# Designing a minibinder against a viral tail collar fiber

This site on a viral tail collar fiber poses a mixed chemical problem. A β-strand offers backbone hydrogen bonds, hydrophobic side chains lie along and beside it, and acidic residues flank them. A binder must cover the greasy surface while accommodating the charges.

Target sequence: MITDTLRNLIVDYIVTQVVGGDLGLGGNSASPNATTLDVPLSLSASNYTISAVATDENVLEIKMVVPFGNITGKTIREMGVFDDASFTNMLTRINFDGVGPFSATGDLEILIIMEVE

Starting binder, 68 residues: EDILDFEKPEGEGILFRIYIPQKNEDPQTIYNIFLYIDLEGNETKEMRKYILTKEEFEEFEKKRKKRR

Modelled complex:
């Protein structure tokens, strides 16, 4: 169906597009048409790091780290990956049942391993 | 037992393996999320929570890195 060459091209392209990240408190709704997080924290670029790297021909790794101060006392239910730091285009929105709350440490790490099959 | 063992659906699509370690005191909490999206846009999602001792967490990290 799709070739290994295409899988690698997709991975390389996605790596170039992972620039911004945000977290949210949203109600864990699933929507294939979503363009924003449900309840975004609207993190500024100085309040997190996000990076992406190809780790195999069909695999990339995205790592987002949010130091405390922006997540203390919060339960995170969504994460968004964006093509710029102003959140112009949301590339993916990941919903989950909730992580947190943080009270004593403010270092949230999200490691995403994306495989193109 | 094997916290890396999510059942992967057969076929083409995009698979997300998401690890969220909360690096608290011993024991450590890890959230693992498996998300698979096929070519038709159908999603399969599973989330698991693990509470690991320091030794178990170090073993988990070694296995995860070795699978790469």

The binder's first strand pairs with the target strand running from Leu108 to Val116. Each variant is made from the current lead, the best design so far, and compared with it. All structures and binding outcomes here are computed predictions, with no affinity measurements behind them.

## Tyr36Leu

Binder Tyr36, in the second strand, makes no steady target contact. What happens when it becomes leucine?

Result: The variant is predicted to bind worse, and its placement on the target is uncertain. Contacts do not explain this, though the tyrosine may support the binder's own fold.

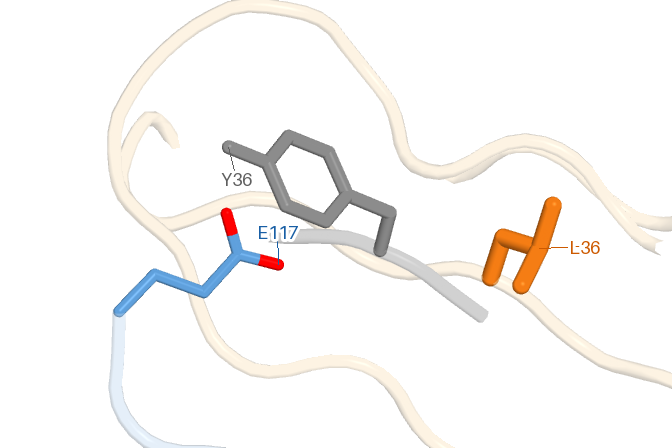
Tyr36Leu with target Glu117, showing the old side chain in gray, the new one in orange and the target in blue. Throughout, dashed lines are the polar contacts of just the one model drawn; some don't hold up in repeat predictions, and the text doesn't count them.

## Ile20Thr and Lys45Glu

Binder Ile20 rests against target Val99 and Ile110, while Lys45 hydrogen-bonds to the backbone of target Asn95. How do threonine and glutamate fare in their places?

Result: This is a predicted loss, with no reliable binding arrangement. Threonine may be too polar for its hydrophobic neighbors, but the charge reversal could also be responsible.

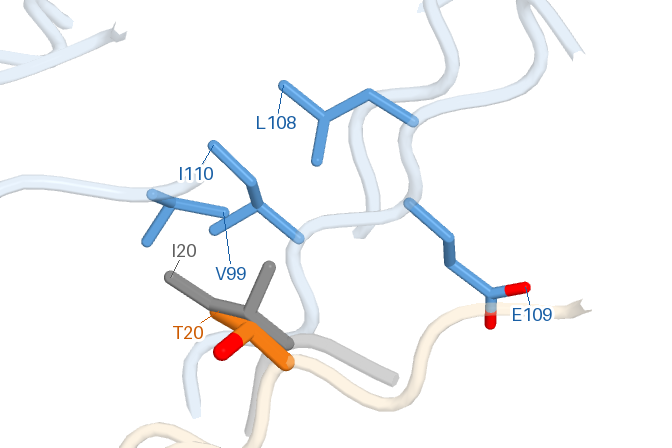
Ile20Thr laid onto the earlier design's pose, with target Val99 and Ile110.

## Lys23Leu and Asn32Val

Binder Lys23, in a loop, forms a salt bridge with target Glu109; second-strand Asn32 has no steady target partner. What follows if both become hydrophobic?

Result: The variant is predicted to bind better and becomes the current lead. Leu23 packs against target Asp107 and Glu109, while Val32 stays out of contact. New backbone hydrogen bonds join Leu23 to Asp107 and binder Pro21 to Glu109, suggesting that longer strand pairing helps. Neither mutation can take sole credit.

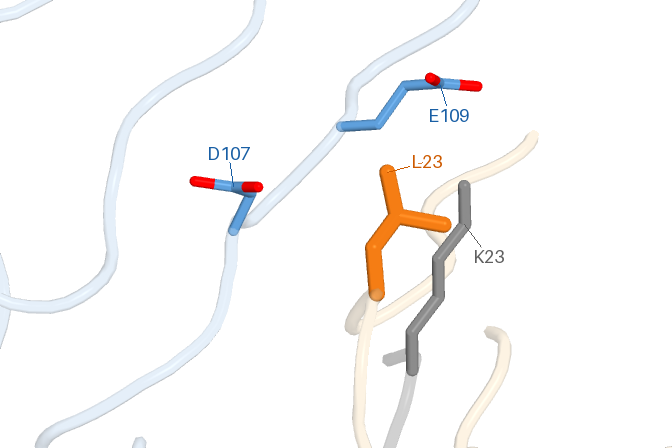
Lys23Leu with target Asp107 and Glu109.

## Tyr19Arg

Binder Tyr19 pairs its backbone with target Leu111 and lies against Leu111 and Ile113. What does arginine do here?

Result: The predicted effect is negative. Arg19 keeps the Leu111 interactions but misses Ile113, and binder Pro21 loses its backbone bond to target Glu109. An aromatic ring probably covers this hydrophobic surface better than a flexible, charged chain.

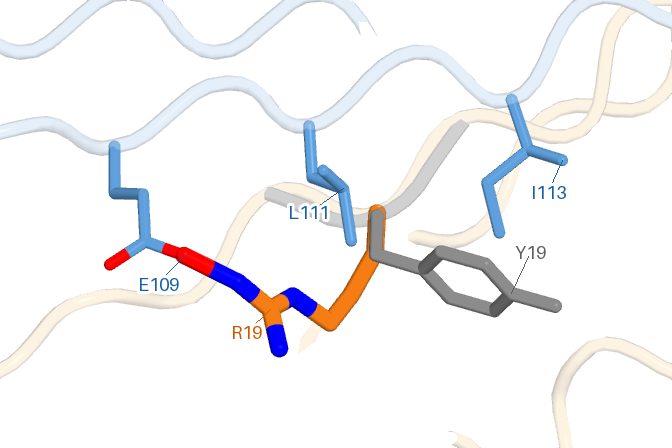
Tyr19Arg with target Glu109, Leu111 and Ile113.

## Ile18Val and Tyr19Arg

Binder Ile18 touches target Ile94 and Ile112, and Tyr19 covers Leu111 and Ile113. What if valine at 18 accompanies the arginine?

Result: The pair makes a poorer predicted binder. Val18 no longer reaches Ile94, and Arg19 again misses Ile113. Since arginine alone is unfavorable, the valine's own effect is unclear.

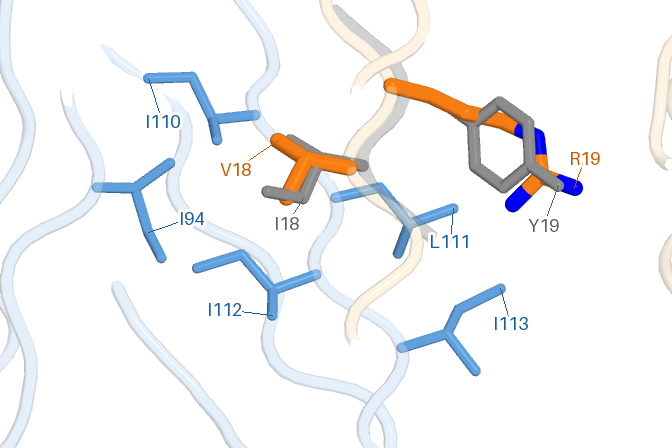
Ile18Val and Tyr19Arg with target Ile94, Leu111, Ile112 and Ile113.

## Ile14Asn and Ile20Val

Binder Ile14 contacts target Met114, and Ile20 now sits among Phe96, Val99, Leu108 and Ile110. How does the strand respond to asparagine and valine?

Result: The predicted loss is large, and the complex cannot be modelled confidently. Both mutations reduce hydrophobic surface, which may loosen the strand at both ends.

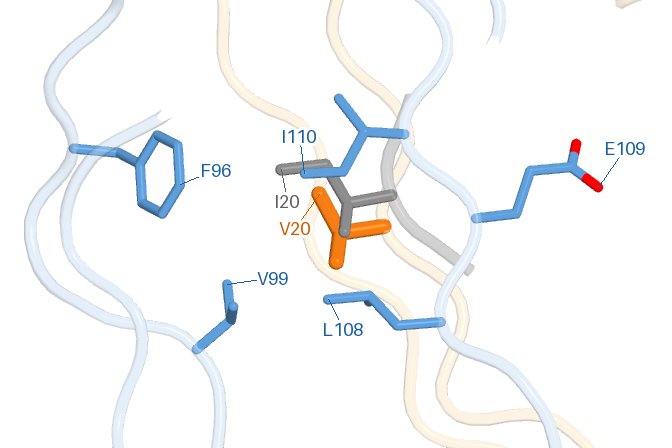
Ile20Val with target Phe96, Val99, Leu108 and Ile110.

## Glu25Arg and Glu43Val

Binder loop residue Glu25 touches target Phe68 and hydrogen-bonds to Ser103; third-strand Glu43 only grazes target Ala30. What comes of replacing both acids?

Result: By the model, this variant is less likely to bind. Neither new residue holds a steady target contact, the binder shifts, and its Phe16 leaves target Ile94 and Ile112. That lost packing may matter, but either mutation could cause the shift.

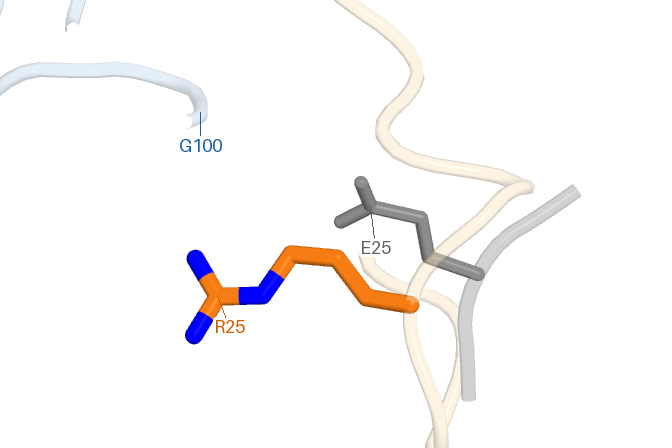
Glu25Arg with target Gly100, the old binder laid onto the new pose.

## Leu23Val and Ile33Leu

Binder Leu23 contacts target Asp107 and Glu109, and Ile33 touches Phe96 from the second strand. How much do these conservative swaps matter?

Result: The variant is predicted to bind worse. Leu33 still meets Phe96, but Val23 loses both the Glu109 contact and the backbone bond to Asp107. This points toward position 23, without isolating it.

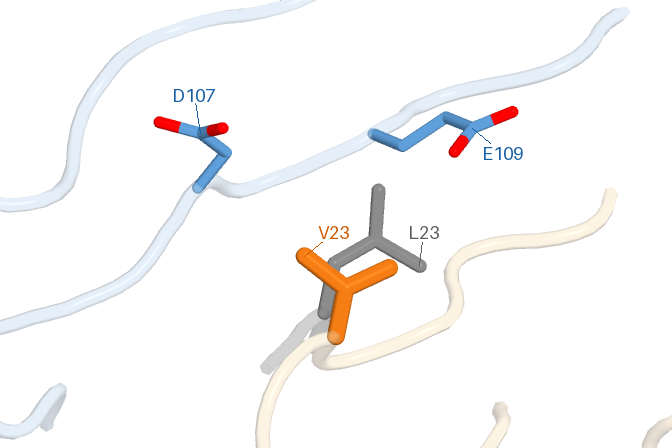
Leu23Val with target Asp107 and Glu109.

## Glu25Phe and Lys45Pro

Binder Glu25 meets target Phe68 and Ser103, and Lys45 bonds to the Asn95 backbone. What do phenylalanine and proline bring?

Result: The predicted effect is strongly negative, leaving no dependable pose. Proline lacks a backbone NH and may disrupt the binder's third strand, although the bulky phenylalanine could contribute.

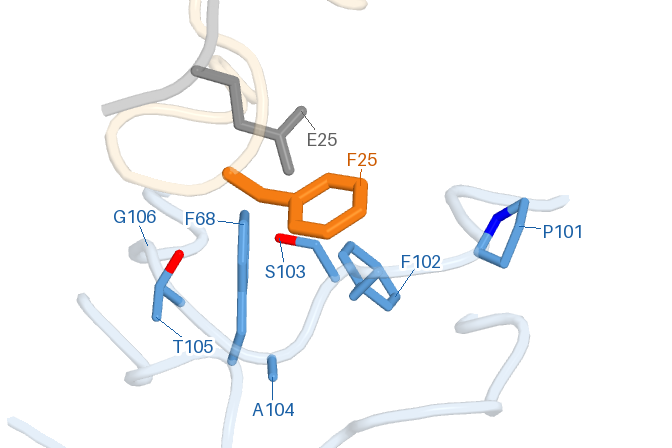
Glu25Phe laid onto the earlier design's pose, with target Phe68 and Pro101 through Gly106.

## Leu15Tyr and Phe16Leu

Binder Leu15 lies against target Glu115, while Phe16 spans Ile94, Ile112 and Met114. What if the aromatic ring moves one position earlier?

Result: This is a poorer predicted binder. Tyr15 keeps the backbone pairing with Glu115 but leans on target Glu117, and Leu16 falls short of Ile94. Thinner hydrophobic coverage is a plausible cause, though the mutations are not separated.

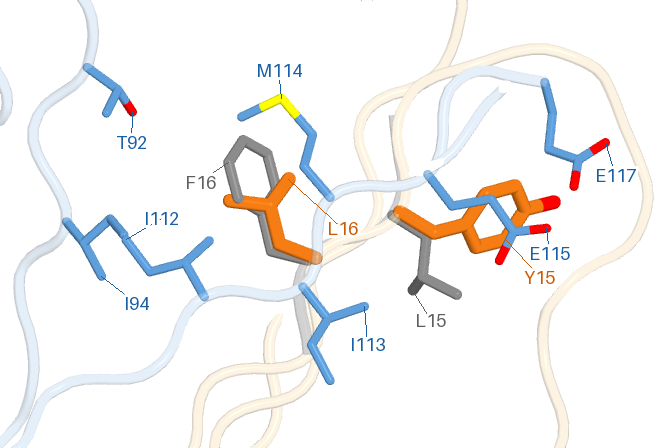
Leu15Tyr and Phe16Leu with target Ile94, Ile112, Met114, Glu115 and Glu117.

## Pro21Lys

Binder Pro21, in the first strand, touches target Glu109 and hydrogen-bonds to its backbone. How does lysine compare?

Result: A large predicted gain makes this variant the current lead. Lys21 keeps the backbone pairing and adds a salt bridge to Glu109. Next door, binder Gln22 gains hydrogen bonds to target Ser103 and Gly106, while Glu25 releases Ser103. Lysine probably helps both by complementing the acid and by supplying the backbone NH that proline lacks.

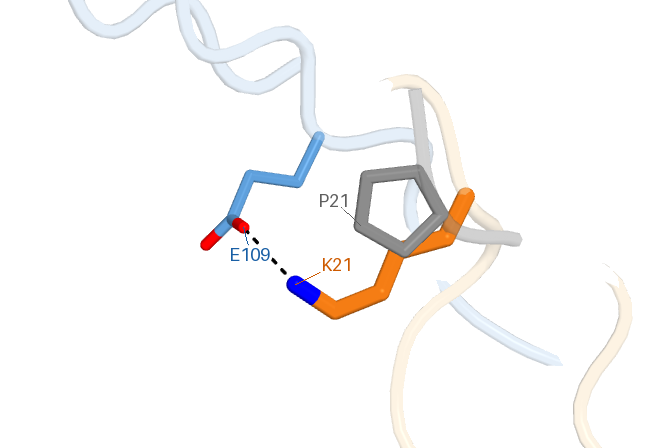
Pro21Lys with target Glu109.

## Gln22Asp and Arg68Phe

Binder Gln22 touches target Phe102 and hydrogen-bonds to Ser103 and Gly106; terminal Arg68 forms a salt bridge with target Asp56. What happens with aspartate and phenylalanine?

Result: The variant is predicted to bind far worse. Asp22 contacts target Phe68, binder Phe68 meets target Ile113, and the old polar interactions disappear. Aspartate is shorter than glutamine and has no side-chain hydrogen-bond donor, a likely drawback here, but the lost salt bridge may count too.

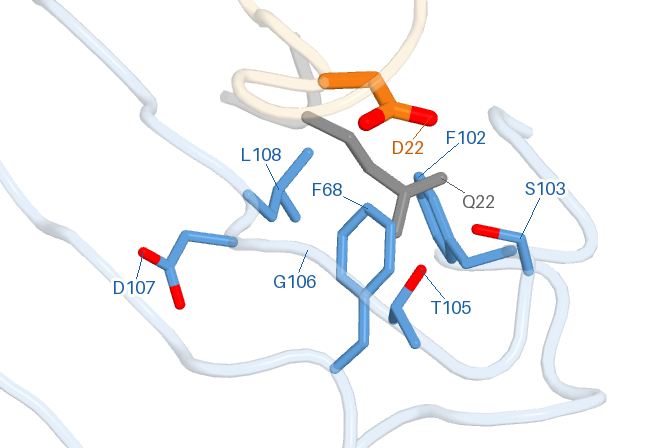
Gln22Asp with target Phe68, Phe102, Ser103 and Gly106.

## Leu23Lys

Binder Leu23 packs against target Asp107 and Glu109 and pairs with the Asp107 backbone. What does restoring the original lysine do?

Result: Predicted binding is essentially unchanged, and the current lead keeps leucine. Lys23 retains the backbone bond and touches Glu109. With Lys21 present, either side chain appears compatible with the pairing.

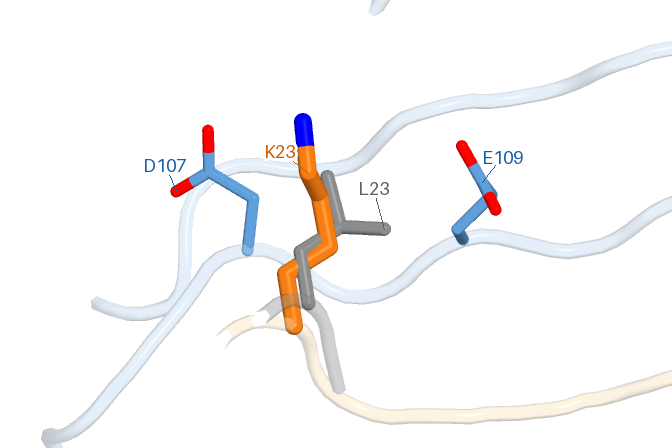
Leu23Lys with target Asp107 and Glu109.

## Lys45Met

Binder Lys45 still donates a hydrogen bond to the backbone of target Asn95. What changes with uncharged methionine?

Result: The predicted effect is neutral, so lysine stays. Met45 trades that bond for contact with target Phe96, which binder Ile20 stops touching. The hydrogen bond therefore seems replaceable.

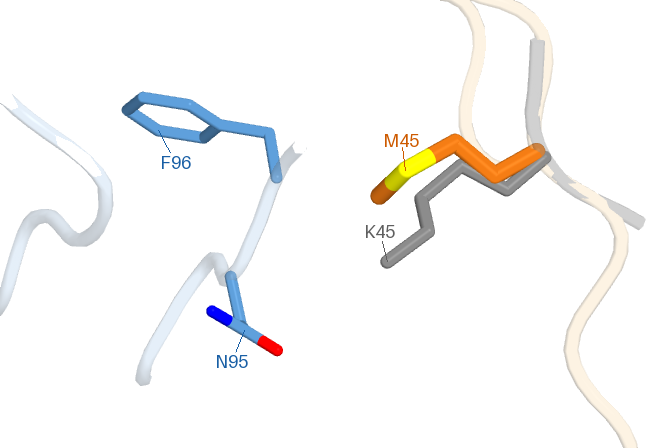
Lys45Met with target Asn95 and Phe96.

## Ile18Trp and Gln22Tyr

Binder Ile18 sits against target Ile94 and Ile112, and Gln22 engages the loop at Phe102, Ser103 and Gly106. How do large aromatics fare?

Result: By the model, the variant is much less likely to bind, although its contacts spread. Trp18 additionally reaches target Met79 and Ile110. Tyr22 touches Val99, Phe102 and Leu108 and bonds to the Gly100 backbone, but abandons the bonds to Ser103 and Gly106. Those losses, or crowding by either ring, may outweigh the added packing.

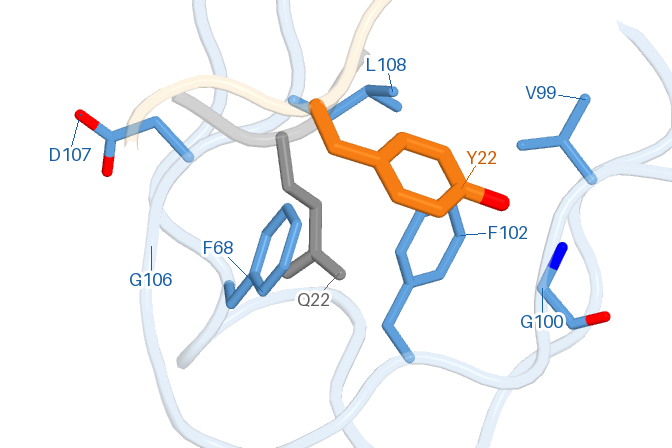
Gln22Tyr with target Val99, Gly100, Phe102, Gly106 and Leu108.

## Ile14Asn

Binder Ile14 lies against target Met114. What does asparagine do on its own?

Result: This is a predicted loss. Asn14 exchanges that packing for a hydrogen bond to the target Glu117 backbone, and binder Glu12 loses interactions with target Ile2, Arg7 and Glu117. A hydrophobic residue probably anchors this end better. The larger earlier loss hints that Ile20Val also hurts, though that pair is made from a different lead.

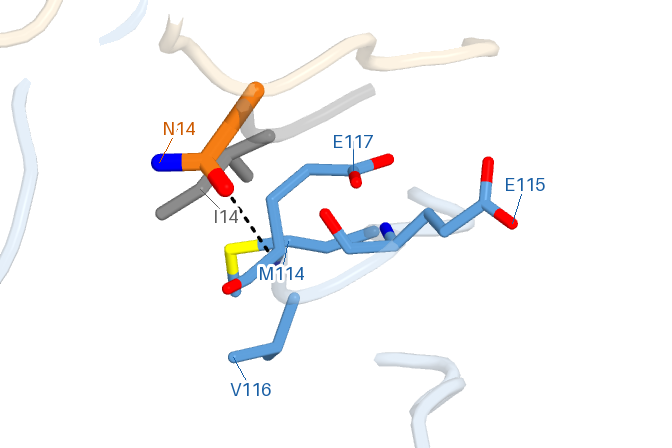
Ile14Asn with target Met114 and Glu117.

## Phe57Tyr

Binder Phe57, in the helix, has no steady target contact. Does adding a hydroxyl matter?

Result: Predicted binding stays about level, and the current lead stands. Tyr57 also remains off the interface, which probably explains the tolerance.

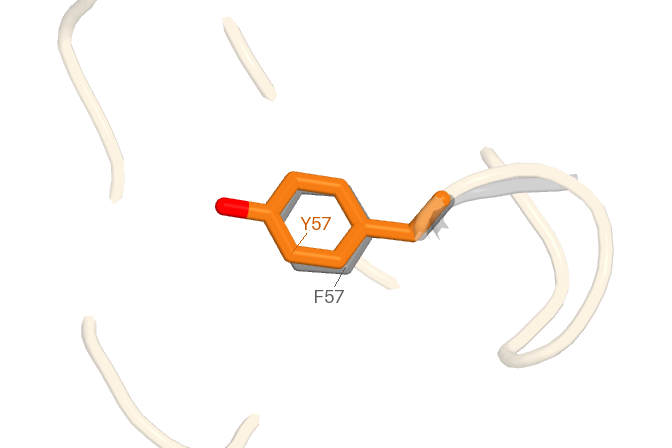
Phe57Tyr, with no target residue close enough to draw.

## The final design

The best design carries Pro21Lys, Lys23Leu and Asn32Val. It is predicted to bind far better than the starting binder, and its interface is modelled with confidence.

Final sequence: EDILDFEKPEGEGILFRIYIKQLNEDPQTIYVIFLYIDLEGNETKEMRKYILTKEEFEEFEKKRKKRR

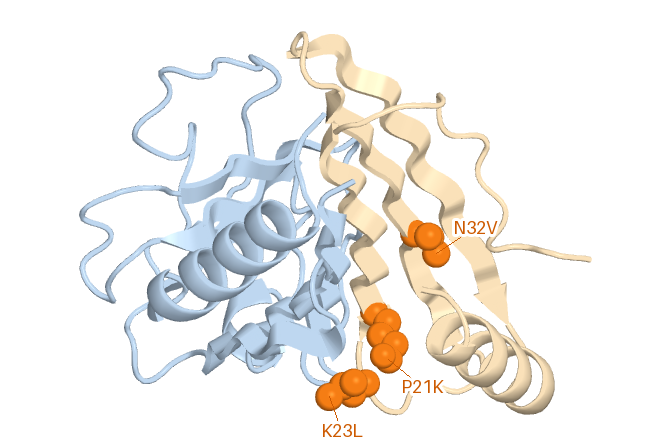
The final complex, with the target in pale blue, the binder in pale orange and side chains that differ from the start as orange spheres.

## What this target wants from a binder

The predictions favor an extended binder strand whose residues 13, 15, 17, 19, 21 and 23 pair with the target backbone from Glu117 back to Asp107.

Along that strand, they favor hydrophobic side chains of about the original size: Ile14 against target Met114, Phe16 and Ile18 against Ile94 and Ile112, Tyr19 over Leu111 and Ile113, and Ile20 among Phe96, Val99 and Ile110. The evidence is most direct at 14 and 19, because the other positions change only in pairs.

Near the strand's end, the favored chemistry turns polar. Lysine at binder position 21, opposite target Glu109, gives the only predicted gain from a single mutation. Glutamine at 22 appears well suited to target Ser103 and Gly106. Position 23 accepts leucine or lysine, and 45 accepts lysine or methionine.

The predictions disfavor proline at 21, asparagine at 14, arginine at 19 and leucine at 36, even though that last position lies off the interface. Paired mutations also argue, less firmly, against shrinking the hydrophobic anchors, placing bulky aromatics at 18 and 22, or putting proline in the third strand.